Nanobody substitutions against a bacterial acyl carrier protein

The target is a bacterial acyl carrier protein, from a family of small helical proteins that hold growing acyl chains during biosynthesis.

Target sequence: MNSREKIRHFVVDNFLFGEDSSLKWDTSFLDDGIVDSTGILELVAFLESEFGVRIADDELVPDNLDSINKVARFIDRKLGGEPLQLSPSLMIA

The site spans helices and loops, with a hydrophobic stretch at target F15, L16 and F17 and acidic side chains at D32, D36 and E42. The binder is a nanobody, numbered sequentially along its chain rather than by an antibody scheme.

Starting binder: QVQLVETGGGLVQAGGSLRLSCVASGGTSSIRQIGWFRQAPGKERDFVAGIGFETGNLYYQDSVKGRFTISRDNAKNTVYLQMNSLKPEDTAVYYCKARLLLLSGGPTPEFVWGRGTLVTVSS

None of these binders has been made or tested; all structures and binding effects are predictions. Substitutions always refer to the binder.

Step 1 makes Q33L, E54S and P107F. According to the structural model, they greatly decrease binding. Q33 in CDR1 hydrogen-bonds to the target F15 backbone, E54 in CDR2 bonds to target S37, and P107 in CDR3 rests on target S49. Leucine cannot supply that side-chain bond and serine has less reach, but the variant cannot be placed reliably, so the cause is uncertain.

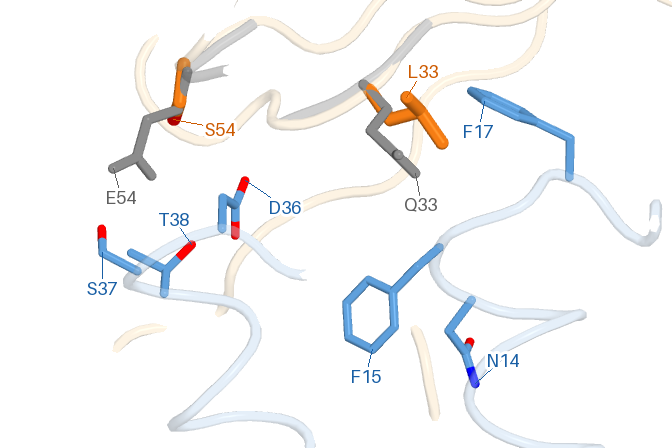
E54S and Q33L overlaid on the earlier pose near target F15, F17, D36 and S37, with old side chains gray, new ones orange and target residues blue. Each close-up shows one of several predicted models, with close polar atoms joined by dashes; the text goes by what most predictions agree on, which may be fewer bonds.

Step 2 makes R32Q and F111N. This variant is predicted to bind less tightly than the running best. R32 in CDR1 forms a salt bridge with target D36, and F111 in CDR3 lies against target N14. The changes remove a charge and an aromatic face, and no dependable pose emerges.

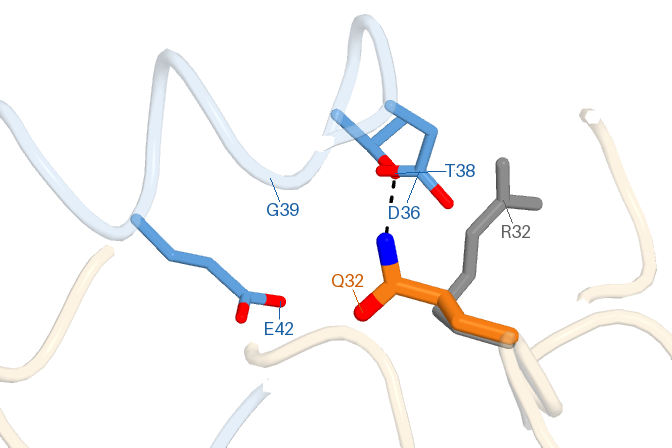
R32Q near target D36, T38 and E42.

Step 3 makes I34R and P107L, after which the predicted affinity is lower. Binder I34 in CDR1 only grazes target F17. Arginine brings charge near that ring, while leucine at 107 relaxes proline's hold on the loop. Either could matter, as the new contacts are unresolved.

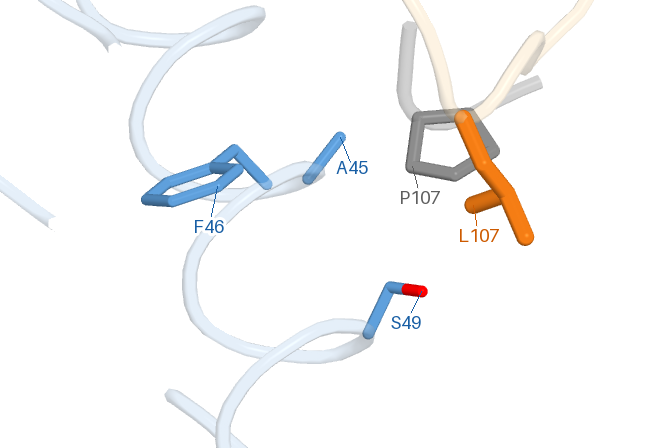
P107L near target A45, F46 and S49.

Step 4 makes R32S, Q33Y and E54H. The computed binding call is a large loss. The original residues all make polar contacts, with target D36, F15 and S37 respectively. Replacing them together may remove too much support, though the pose is too uncertain to tell.

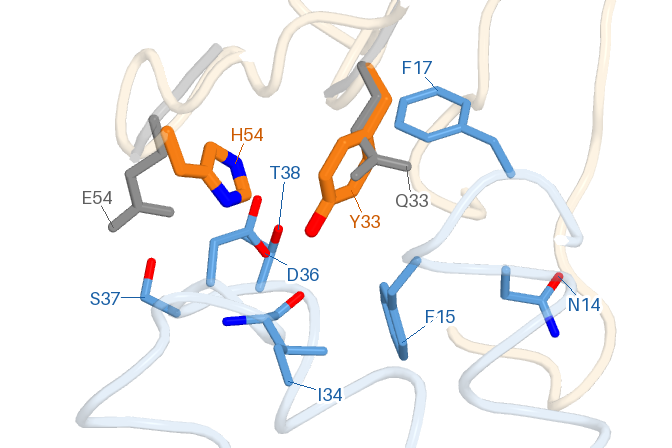
Q33Y and E54H overlaid on the earlier pose near target F15, F17, D36 and S37.

Step 5 makes L100R, L101W and P109W in CDR3, leaving a much weaker binder in the model. L100 skims target E42, L101 meets target T38, and P109 lies against target F10 and N14. Arginine could in principle pair with the glutamate, but two tryptophans may crowd the surface. The model finds no reliable placement.

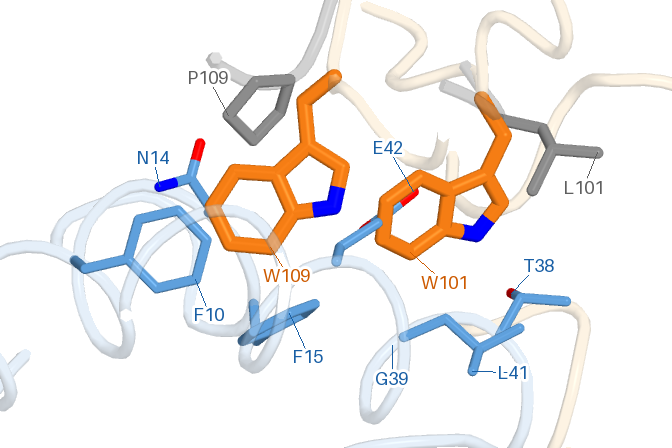
P109W and L101W overlaid on the earlier pose near target F10, N14, T38 and E42.

Step 6 makes R32L, Y59G and P107N. Predicted affinity turns out lower. Y59 in CDR2 covers target L16 and F17, and glycine has no side chain to do so. This is a plausible cost, but the pose is unsettled and the other changes may contribute.

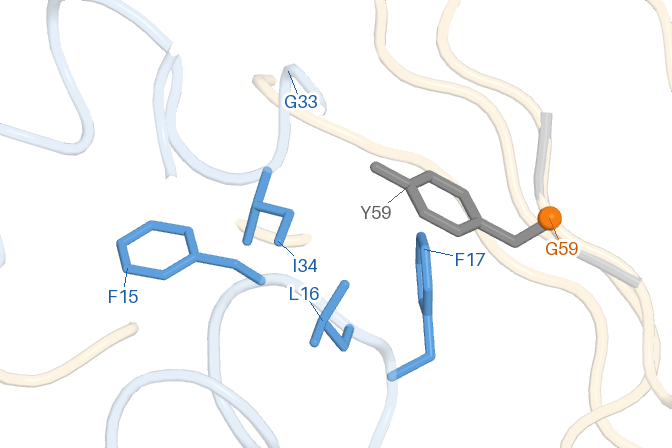
Y59G overlaid on the earlier pose near target L16 and F17.

Step 7 makes R32L, T55I and Y59L. According to the model, binding is about unchanged. L32 trades the salt bridge for contact with target T38, I55 in CDR2 still meets target G33 and D36, and L59 touches target L16 and E19. Binder R99 also loses its bridge to target D36, and binder N57 its bond to the target D32 backbone. The bridges to D36 thus appear dispensable in this combination. The starting design remains the running best.

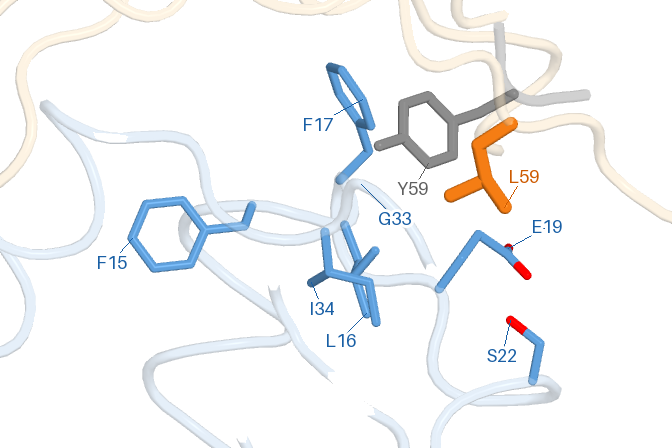
Y59L near target L16, F17 and E19.

Step 8 makes T55S and P109G. This variant is predicted to bind more tightly than the running best, and both substitutions carry forward. S55 keeps contact with target G33 but leaves D36, while G109 gives up target F10 and only brushes N14. Thinner contacts do not explain the gain; smaller residues may let the loops settle more comfortably.

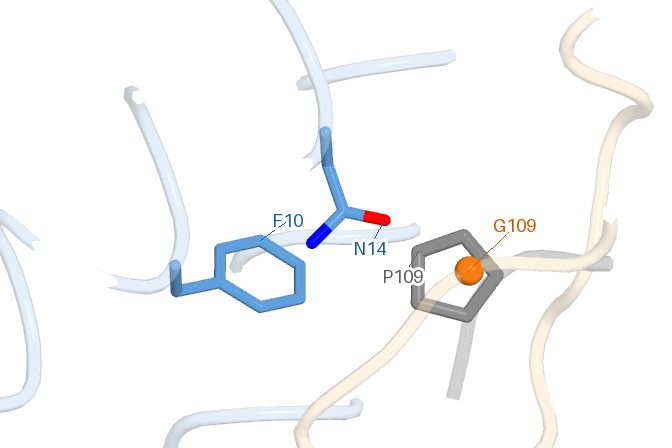
P109G near target F10 and N14.

Step 9 makes G35E and I51R, after which the predicted affinity is much lower. Binder G35 in CDR1 and I51 in CDR2 both border target F17. Long, charged side chains probably fit poorly around that hydrophobic ring, although no trustworthy pose confirms it.

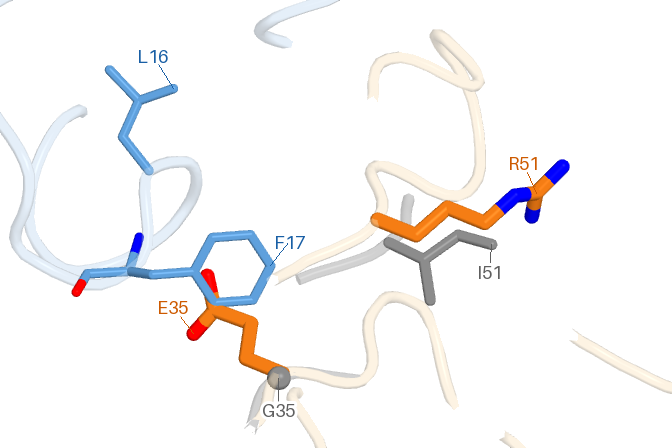
G35E and I51R overlaid on the earlier pose near target L16 and F17.

Step 10 makes I51V and L103G. The computed binding call is a large loss, with no settled pose. I51 only skims target F17 and L103 in CDR3 has no consistent target contact, so the contacts do not explain the result.

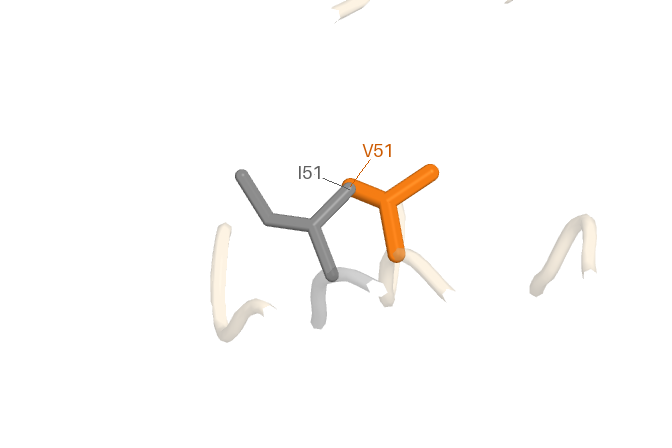
I51V, with no target residue close enough to be drawn.

Step 11 makes G52I, E54H and T108V, leaving a much stronger binder in the model and a new running best. In CDR2, I52 adds hydrophobic contact with target F17 where glycine had none. E54 held its negative charge close to target D36; H54 gives up the bonds to target S37, lies against V35 and D36, and bonds to the G33 backbone. Binder S55 gains a bond to that backbone too, while binder R32 loses one to target T38. V108 in CDR3 only brushes target F10 and N14. Better packing and relieved repulsion are likely contributors, though E54H also appeared in the losing combination of step 4.

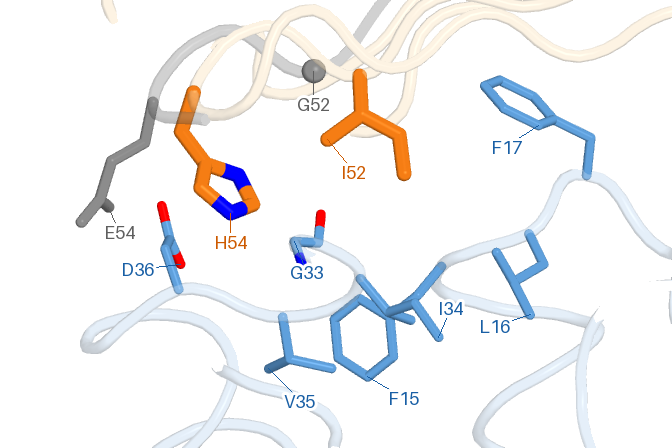
E54H and G52I near target F17, G33, V35 and D36.

Step 12 makes Q33S and I51N. Predicted affinity turns out higher, and both are kept. S33 retains contact with target F17 but loses the bond to the F15 backbone, and N51 remains marginal to F17. Binder N57 in CDR2 gains a bond to the target G33 backbone, so the benefit may come from a slight reseating of that loop.

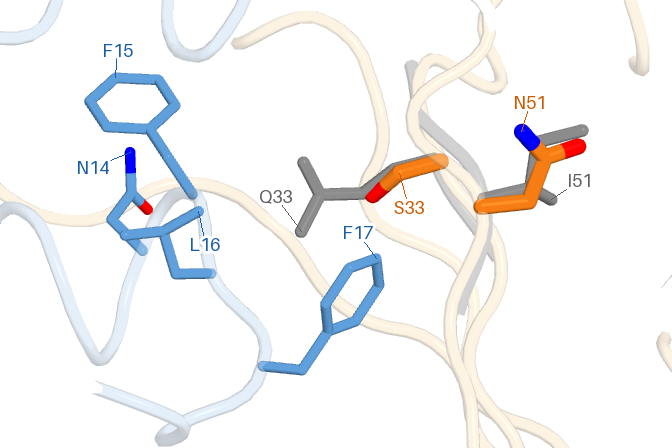
Q33S and I51N near target F15 and F17.

Step 13 makes R32N and P107T. According to the model, they greatly decrease binding and leave the pose undetermined. By now R32 only grazes target D36 and T38, while P107 rests on target F46. Every variant replacing this proline has fared worse, suggesting that its rigidity helps, though it is never changed alone.

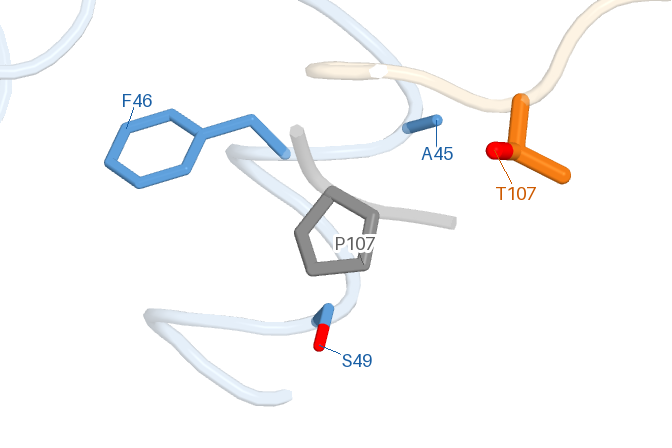
P107T overlaid on the earlier pose near target A45, F46 and S49.

Step 14 makes S33K, N57R and G109L. This variant is predicted to bind far less tightly than the running best. S33 touches target F17, N57 bonds to the backbone of target D32 and G33, and the G109 backbone bonds to target N14. Larger side chains may disrupt these close approaches, but their placement is unresolved.

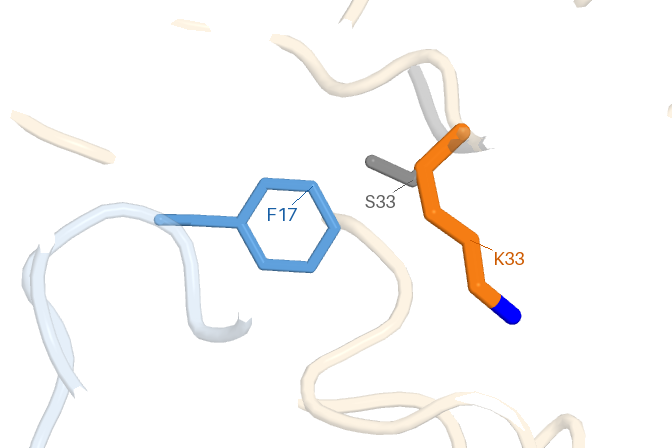
S33K overlaid on the earlier pose near target F17.

Step 15 makes I52L and S55R, after which the predicted affinity is much lower. I52 fits against target F17 and I34, and S55 bonds to the target G33 backbone. Leucine branches differently and arginine needs far more room, so either could spoil the fit. No reliable pose separates the two.

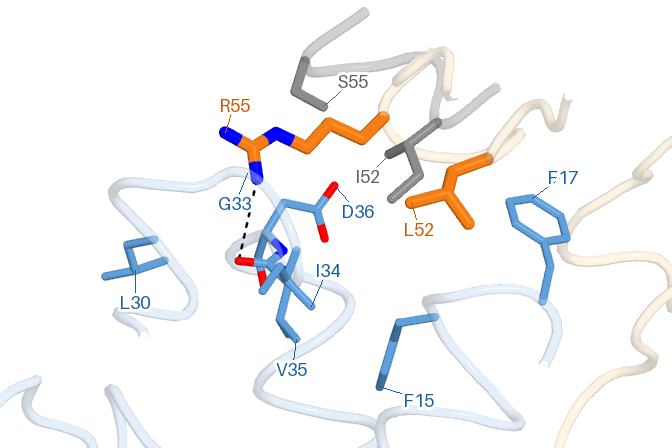
I52L and S55R near target F17, G33 and I34.

Step 16 makes H54E, V108S and F111Y. The computed binding call is a large loss. E54 regains its bonds to target S37 but again puts like charge beside D36. S108 loses its light contacts, and Y111 bonds to target N14. The bonds from binder N57 to target G33 and from binder G109 to target N14 disappear. This fits a preference for histidine over glutamate at 54, without isolating it.

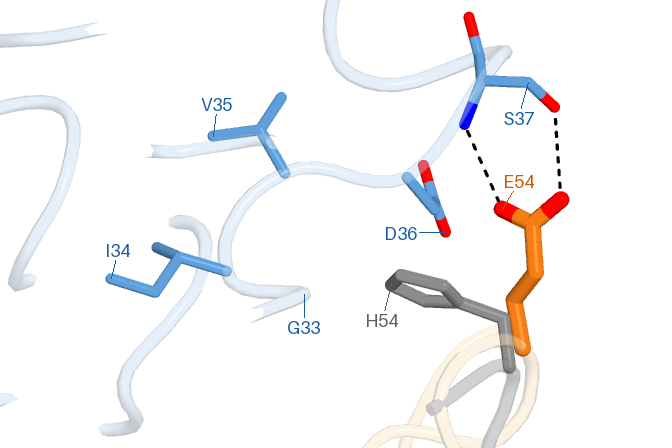
H54E near target V35, D36 and S37.

Step 17 makes G50I, I52T and L102Q, leaving a much weaker binder in the model, without a dependable pose. G50 in CDR2 borders target F17, where isoleucine may not fit, and threonine at 52 offers that ring less hydrophobic surface. Glutamine also changes the CDR3 side chain lying against target E42.

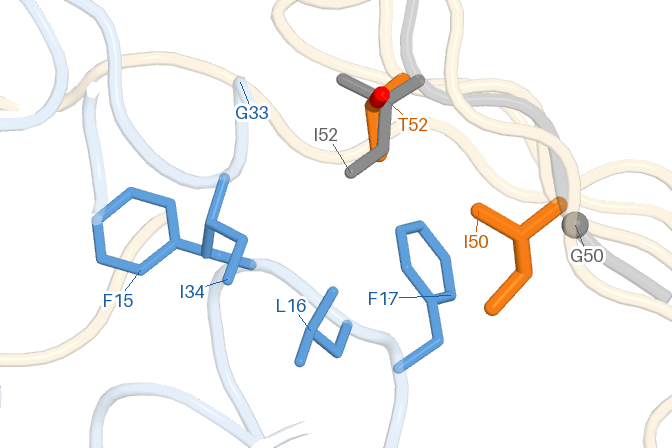
I52T and G50I near target F17 and I34.

Step 18 makes G105V, G109S and F111I in CDR3. Predicted affinity turns out higher, and all three are kept. Where G109 bonded to target N14, S109 bonds to target E42 through both backbone and side chain. V105 has no lasting contact, and I111 loses the contact with target N14. Binder L101 gains target E42, and binder L103 gains target T38 and L41, suggesting that the loop resettles along this helix.

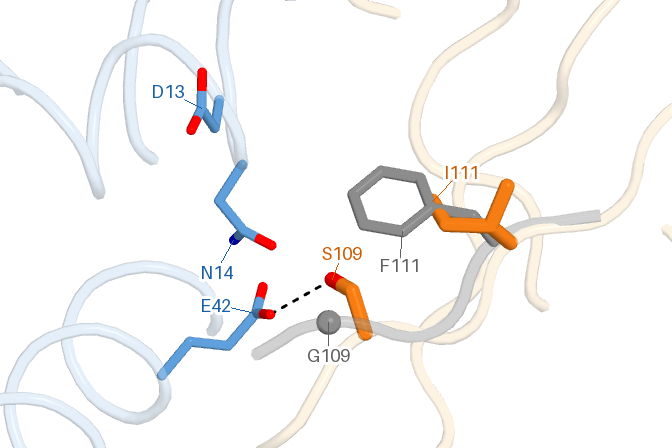
G109S and F111I near target D13, N14 and E42.

The step 18 design is the overall best, with a confidently modelled interface and much stronger predicted binding than the start. It carries Q33S, I51N, G52I, E54H, T55S, G105V, T108V, P109S and F111I.

Final binder: QVQLVETGGGLVQAGGSLRLSCVASGGTSSIRSIGWFRQAPGKERDFVAGNIFHSGNLYYQDSVKGRFTISRDNAKNTVYLQMNSLKPEDTAVYYCKARLLLLSVGPVSEIVWGRGTLVTVSS

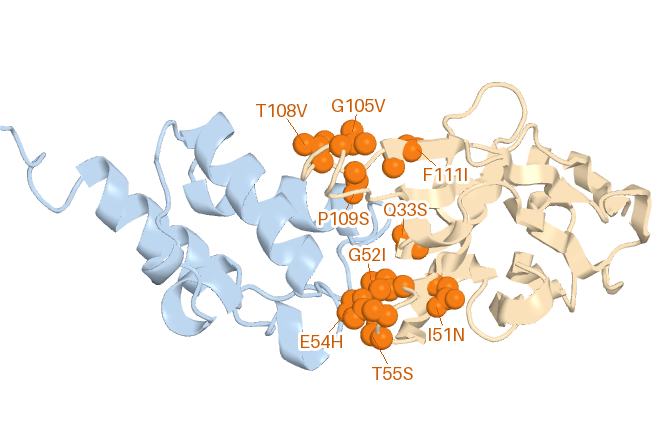
The whole final complex, with the target pale blue, the binder pale orange and side chains that differ from the start as orange spheres.

The predictions favor a snug, largely hydrophobic surround for target F17, supplied by binder framework residues F37 and F47 together with I52, Y59 and a small S33. At the backbone of target D32 and G33, they favor neutral hydrogen-bonding residues: binder H54, S55 and N57. In CDR3, they favor R99 spanning target N14, F15 and E42, a small hydroxyl at 109 for target E42, leucines at 101 and 103 against target T38, and proline at 107.

They disfavor glutamate at binder 54 beside target D36, long or charged additions around target F17, and bulky residues at binder 33 and 109. Adding positive charge is no shortcut on this acidic target, since every variant introducing arginine or lysine is predicted to bind less well. All substitutions were tried in groups, so these preferences are inferences about combinations.